# Fitting an antibody to a gene transfer agent protein

How can a binder cover a surface where greasy side chains lie among charged ones? Burying the first is usually rewarding, while burying the second is costly unless they receive polar partners. Our target, a gene transfer agent protein from Hyphomicrobiales, poses this problem across several strands and adjoining loops.

Target sequence: MSHPSAELQTTILGALTADAALTKLLGGPKIFDRVPERASFPYLTLGRTAVIDWSTGTEDGAEHILTLHVWAKGGSKQETYEIMDKIAGRLNDASLPLETHRLVNLRLQFAEARQEPDSPAYHGILRFRAVTEPLAS

Starting antibody Fv: VH: QVQLQQSGAELMKPGASVKISCKATGYTFYVYFMAWVKQRPGHGLEWIGEIDPVLGYTNYNEKFKGKATFTADTSSNTAYMQLSSLTSEDSAVYYCARLDLDDVRLDYWGQGTTLTVSS VL: DIQMTQTTSSLSASLGDRVTISCRASQDIDDYLNWYQQKPDGTVKLLIYYADELYSGVPSRFSGSGSGTDYSLTISNLEQEDIATYFCQQSYIARLTFGGGTKLEIK

Predicted complex (target, then binder):
């Protein structure tokens, strides 16, 4: 059985890459799990997620905390937030198909952006909480 | 330039409570969780739990529920762990460590706080 | 809980040696395995994450390997500053657990 966070990451990257409005704002399908050496702004990255198991339950489910990073060139705070709004609209409460798990819910918990110190980049953070359950057992 | 500065060593009596601080500098505090780790001689490292410093979400190791309480203050970029009803079993070095959720790793650690509980 | 086992608690080696430290998980942890260095003064640093990824600023003589339940940390060209205790730690589930540690000494 693959780690439920790996399935979730793959499915989220696929859903964002397939979103026409988002990819238009980015100037291409610039959604990565690791930043390429020469990525141009703007782009998104999604790291591996933290799995928070139910500590007291006999439940088979898993709770995940995941973070998406929006990287944009300075000079327009509005561009960064516009991209973040599209991400939130696509993912919050989304129904996303997984292979060996079911996505029970996906909720936006936190979003913030600021200009990086000593850099022309704007950095947006979106943090989501997800709950997954194994399919057949 | 990331630094986690912990409060100093504590000598406490059984039954008391203590609050250990961890001041973070050199990074954006709300991007990361803060974890707490206990180290006793002969017992290795034990994860106590973690806190989301913005939303206040906590996750405790069952072993430490009722013993440890986490709080955080985003205005001072400081995380806190309170240990209650101290016993000699609580004598240890306690670390705070920054939890990077992207790869689930403790990438920067405080210097440690030695707690001694003796009558 | 996932139990992490480092069967070698203490290891002696000479400067310049290549040293391998082993770590075994009680179940498959899908490369969610980190390595930490604790110096004698208590300072702890992350060395390797996700089984084989070198953390920024860590000398390239450190490397990680393994999969499934069996993982290793390798130190090539051992230096005096590598005297420390090395801990593995799983991050497959949120209740993080550490190995018992392997103390490395220079003979």

Numbering is sequential along each chain. Antibody residues are labelled VH or VL, and all others belong to the target. Every structure and binding effect here is a computed prediction, with no experiment behind it. Each step is compared with the parent sequence, the best design up to that point.

## The strand face and its rim

Step 1 changes VH tyrosine 30 to glutamine, VH aspartate 52 to glycine and VL isoleucine 93 to valine. The model predicts severely impaired binding. In the parent, VH Tyr30 in CDR-H1 lies against Phe110, Glu112 and Arg114, while the other two residues only graze Arg127 and Val51. Losing the ring may matter, but the variant has no reliable pose to inspect.

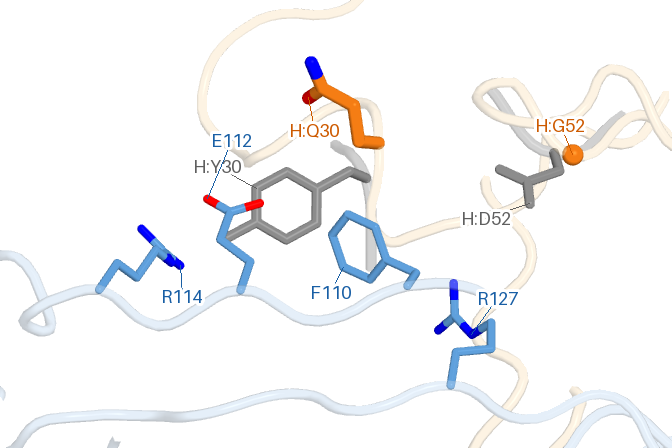
VH tyrosine 30 to glutamine and aspartate 52 to glycine near Phe110, Glu112 and Arg127, with old side chains gray, new ones orange and target residues blue. In every panel, a dashed line is a polar contact in that particular model; the text counts only contacts that most of the models share.

Step 2, VH tyrosine 57 to isoleucine with VH aspartate 103 to glutamate, shows a predicted loss in affinity. The parent's VH Tyr57 in CDR-H2 rests on Ile52, and VH Asp103 in CDR-H3 forms a salt bridge with Arg48. Both mutations preserve broad chemical character, yet the model cannot place the variant securely, and the cause stays open.

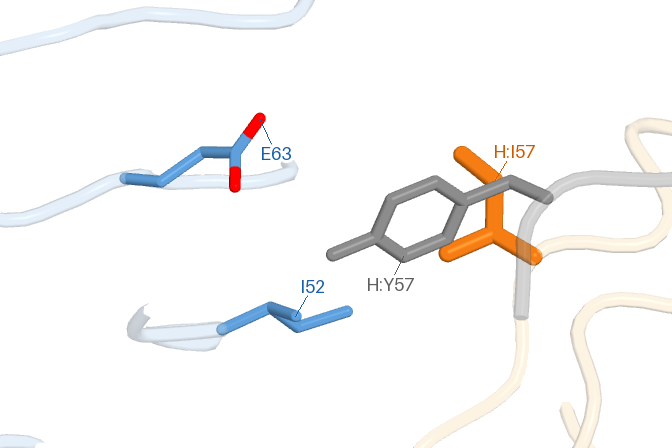
VH tyrosine 57 to isoleucine beside Ile52 and Glu63.

In step 3, VH phenylalanine 33 to tyrosine with VL tyrosine 92 to lysine is computed to be highly unfavorable. VH Phe33 ordinarily covers Ile65, and VL Tyr92 in CDR-L3 lies against His3. No dependable pose emerges. An added hydroxyl may suit the nonpolar patch poorly, or lysine may be a poor substitute for a flat ring.

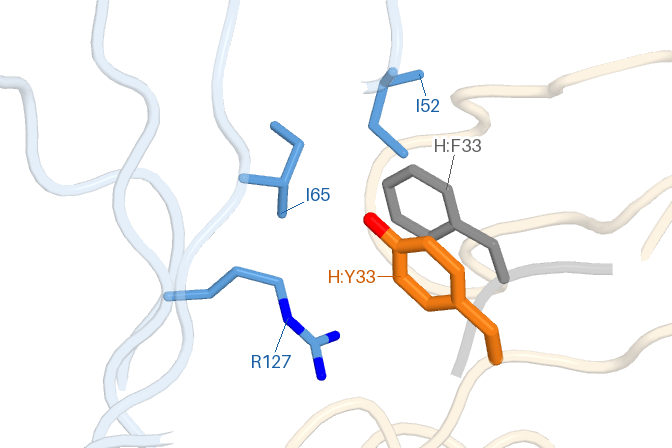
VH phenylalanine 33 to tyrosine among Ile52, Ile65 and Arg127.

Step 4 takes VH leucine 101 to isoleucine and VH valine 104 to arginine. The prediction is sharply reduced binding. These CDR-H3 residues originally pack against Ile65 and Ala50, respectively. The new arrangement is uncertain, but a long cation near Ala50 and Arg48 plausibly brings crowding and repulsion. The altered branching at VH 101 could also contribute.

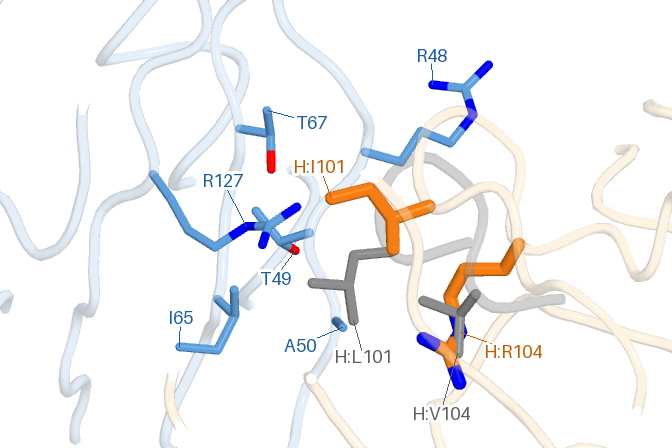
VH leucine 101 to isoleucine and valine 104 to arginine near Arg48, Ala50 and Ile65.

Step 5 combines VH tyrosine 57 to aspartate, VH aspartate 103 to glutamate and VL alanine 94 to serine. All told, the variant is expected to bind more strongly, and it becomes the parent sequence. VH Asp57 trades packing on Ile52 for a salt bridge with Arg129, while VH Asn59 takes up contact with Ile52. VH Glu103 still pairs with Arg48, and VL Ser94 keeps both the backbone hydrogen bond to Val51 and the packing on Ile52. The new charge pair may help, though no mutation is tested alone. Since glutamate is accommodated here, isoleucine becomes the likelier culprit in step 2.

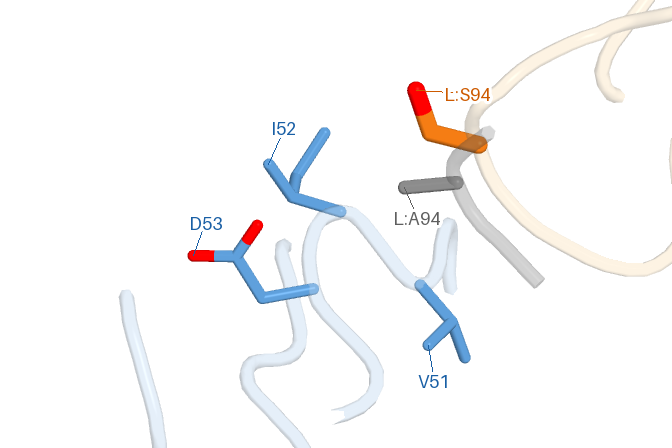
VL alanine 94 to serine alongside Val51, Ile52 and Asp53.

Step 6, VH tyrosine 30 to histidine with VL leucine 96 to phenylalanine, seems in the model to enhance affinity, and both mutations are carried forward. VH His30 replaces the tyrosine's broad packing with a hydrogen bond to Glu112, a natural role for a ring that can donate one. VL Phe96 just reaches Val51, where leucine had no steady contact, and VL Ile93 now rests on Asp53. Either mutation may contribute.

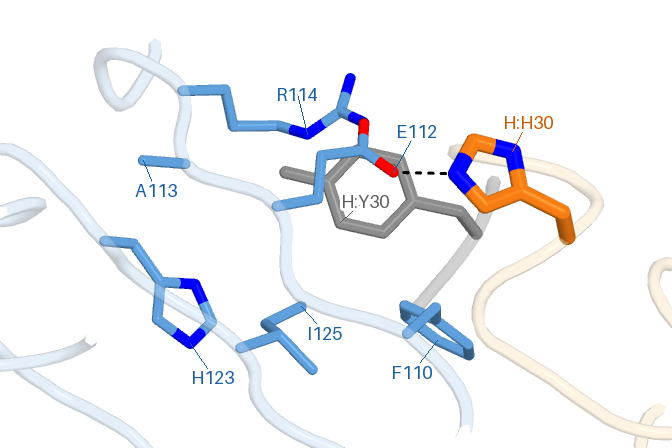
VH tyrosine 30 to histidine near Phe110, Glu112 and Arg114.

## Around Arg48

For step 7, VH glutamate 103 to tryptophan with VL tyrosine 32 to alanine, the model reports greatly impaired binding. The parent holds Arg48 with the charge of VH Glu103 and the ring of VL Tyr32, which also touches His3. The variant cannot be positioned with confidence, perhaps because both supports disappear together.

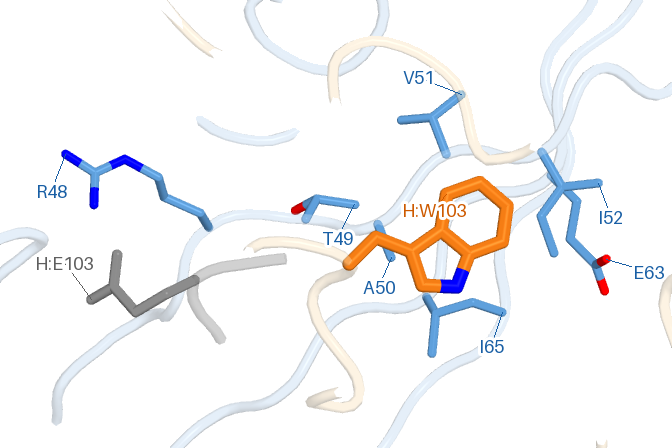
VH glutamate 103 to tryptophan near Arg48, Thr49 and Ala50, with the variant overlaid on the parent's pose.

Step 8, VH valine 104 to asparagine with VL tyrosine 50 to glutamate, gives a large computed loss in affinity. VH Asn104 stays against Ala50 and adds a hydrogen bond to the Thr49 backbone. VL Glu50 in CDR-L2 forms salt bridges with Arg34 and Arg48, where tyrosine simply packed on Arg48. However, VH Glu103 loses its own salt bridge, and VH Asp102 no longer packs on His69. The new polar contacts may not repay the cost of shedding water and displacing old ones.

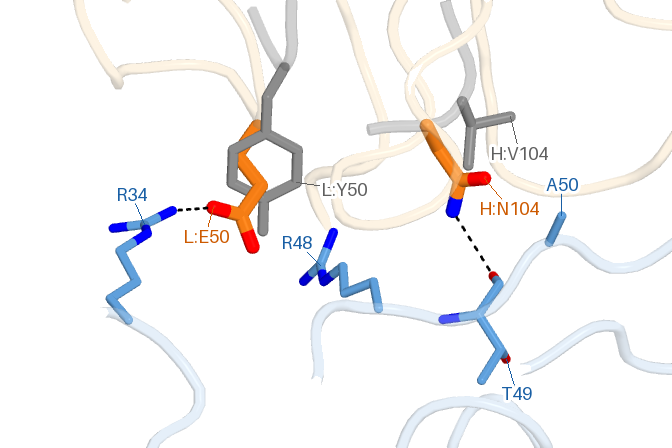
VH valine 104 to asparagine and VL tyrosine 50 to glutamate around Arg34, Arg48, Thr49 and Ala50.

In step 9, VH aspartate 102 to leucine with VL tyrosine 92 to aspartate is predicted to be strongly unfavorable. VH Asp102 hydrogen-bonds to His69 and, backbone to backbone, to Arg48. VL Tyr92 by now packs on His3 and Pro4 and bonds to the Ser2 backbone. Leucine lacks the carboxylate and aspartate lacks the ring, so either could explain the absence of a trustworthy pose.

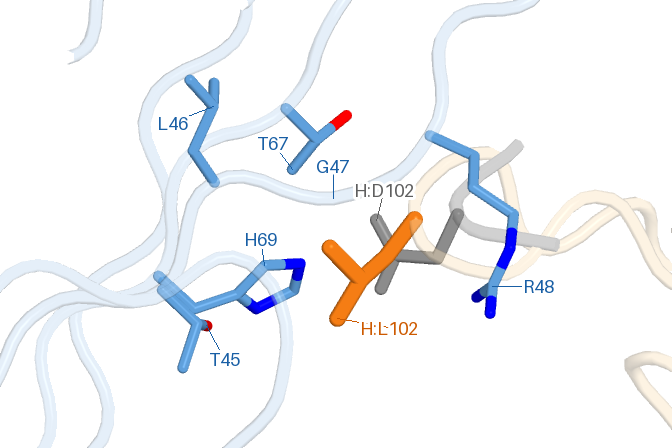
VH aspartate 102 to leucine beside Gly47, Arg48 and His69.

## From Gln109 to the N-terminal loop

Step 10 changes VH leucine 55 to threonine and VL tyrosine 50 to tryptophan. Predicted binding is essentially unchanged, so the parent sequence stays. Like leucine, VH Thr55 only brushes Gln109, and it also skims Arg129. VL Trp50 takes over the packing on Arg48, although VL Tyr32 loses its contact there. Either aromatic ring appears acceptable at VL 50.

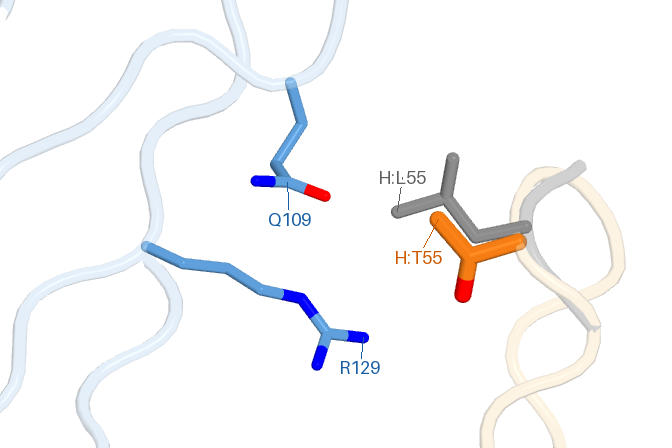
VH leucine 55 to threonine near Gln109 and Arg129.

Step 11 pairs VH valine 31 to tyrosine with VH leucine 55 to asparagine. Overall, this variant binds more strongly in the model and becomes the parent sequence. VH Tyr31 keeps valine's packing on Ile125 and backbone hydrogen bond to Arg127, extends over Phe110 and Glu112, and hydrogen-bonds to Glu112. A ring tipped with a hydroxyl suits such mixed chemistry. VH Asn55 remains marginal at Gln109, so tyrosine is the likelier contributor, though it is not isolated.

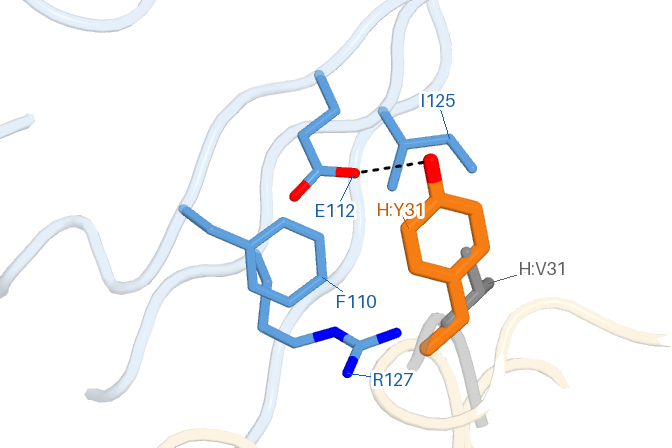
VH valine 31 to tyrosine among Phe110, Glu112, Ile125 and Arg127.

Step 12, VL aspartate 30 to proline, VL tyrosine 32 to isoleucine and VL tyrosine 49 to histidine, appears to diminish predicted affinity. In CDR-L1, proline gives up the hydrogen bond to the His3 backbone, and isoleucine abandons His3 and Arg48. Framework position VL 49 remains peripheral. VL Tyr92 also lets go of Ser2 and Pro4, suggesting a loosened hold on the N-terminal loop that new contacts with Ile52 and Arg34 do not offset.

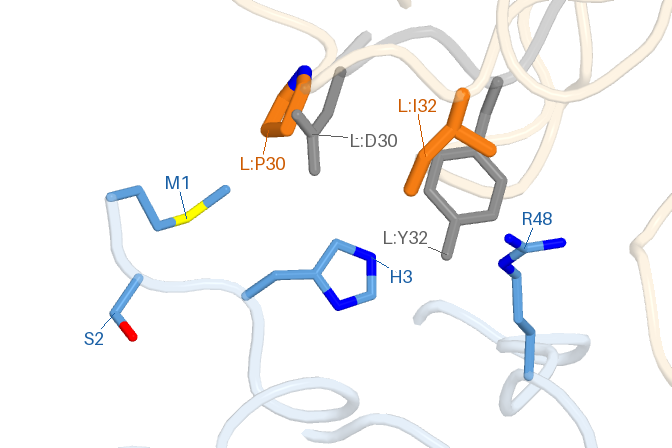
VL aspartate 30 to proline and tyrosine 32 to isoleucine near Ser2, His3 and Arg48.

## CDR-H3 and the loops flanking it

For step 13, VH leucine 101 to glycine, VH aspartate 102 to phenylalanine and VH glutamate 103 to leucine, the model indicates much weaker binding. The mutations remove the side chain covering Ile65 and the carboxylates serving His69 and Arg48. No convincing pose remains. Added hydrophobic bulk is probably no replacement for those polar partners.

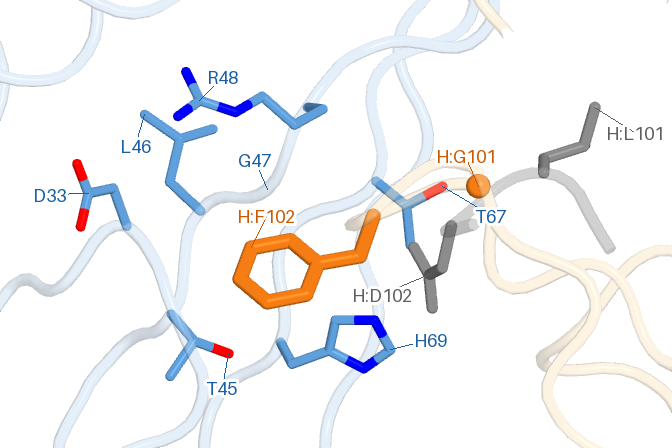
VH leucine 101 to glycine and aspartate 102 to phenylalanine near Gly47, Arg48 and His69.

Step 14, VH histidine 30 to glutamine, VH valine 104 to asparagine and VL tyrosine 50 to aspartate, brings a steep predicted loss in affinity. VH Gln30 makes only glancing contact with Phe110 and Glu112, and neither it nor VH Tyr31 hydrogen-bonds to Glu112. VH Asn104 still meets Ala50 and VL Asp50 pairs with Arg48, but VH Leu101 leaves Ile65. As in step 8, an added salt bridge fails to compensate. Because asparagine at VH 104 accompanies both acids at VL 50, their effects cannot be separated.

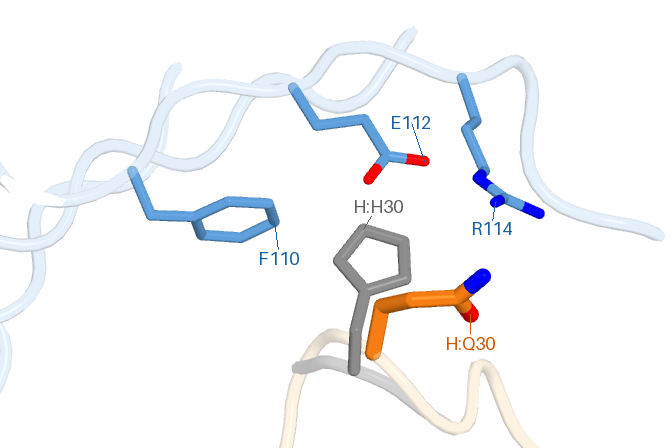
VH histidine 30 to glutamine near Phe110, Glu112 and Arg114, with the parent overlaid on the variant's pose.

## The interface as a whole

The best design comes from step 11. It carries VH His30, Tyr31, Asn55, Asp57 and Glu103 with VL Ser94 and Phe96, and is predicted to bind far better than the start, with a confidently modelled interface.

Final sequence: VH: QVQLQQSGAELMKPGASVKISCKATGYTFHYYFMAWVKQRPGHGLEWIGEIDPVNGDTNYNEKFKGKATFTADTSSNTAYMQLSSLTSEDSAVYYCARLDLDEVRLDYWGQGTTLTVSS VL: DIQMTQTTSSLSASLGDRVTISCRASQDIDDYLNWYQQKPDGTVKLLIYYADELYSGVPSRFSGSGSGTDYSLTISNLEQEDIATYFCQQSYISRFTFGGGTKLEIK

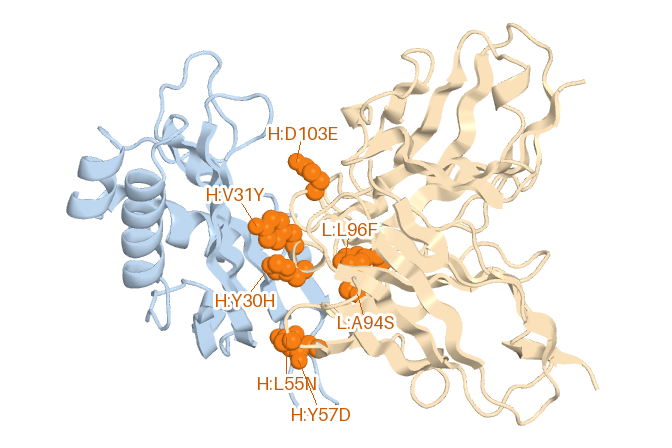
The final complex, with the target pale blue, the antibody pale orange and side chains that differ from the start as orange spheres.

The predictions favor rings that donate hydrogen bonds at VH 30 and 31, covering Phe110 while satisfying Glu112. They favor nonpolar side chains at VH 33 and 101 over Ile65, and a small one at VH 104 against Ala50. His69 and Arg48 are served by acids at VH 102 and 103, with aromatic rings at VL 32 and 50 also lying against Arg48. VL Asp30 and Tyr92 hold the N-terminal loop, and a small residue at VL 94 pairs its backbone with Val51. VH 55 appears permissive.

Although these lessons come from combined mutations, the predictions argue against making the CDR-H3 acids hydrophobic, putting charge or polarity at VH 104, or trading the rings at VH 30 and VL 32, 50 and 92 for non-aromatic side chains, even to gain a salt bridge.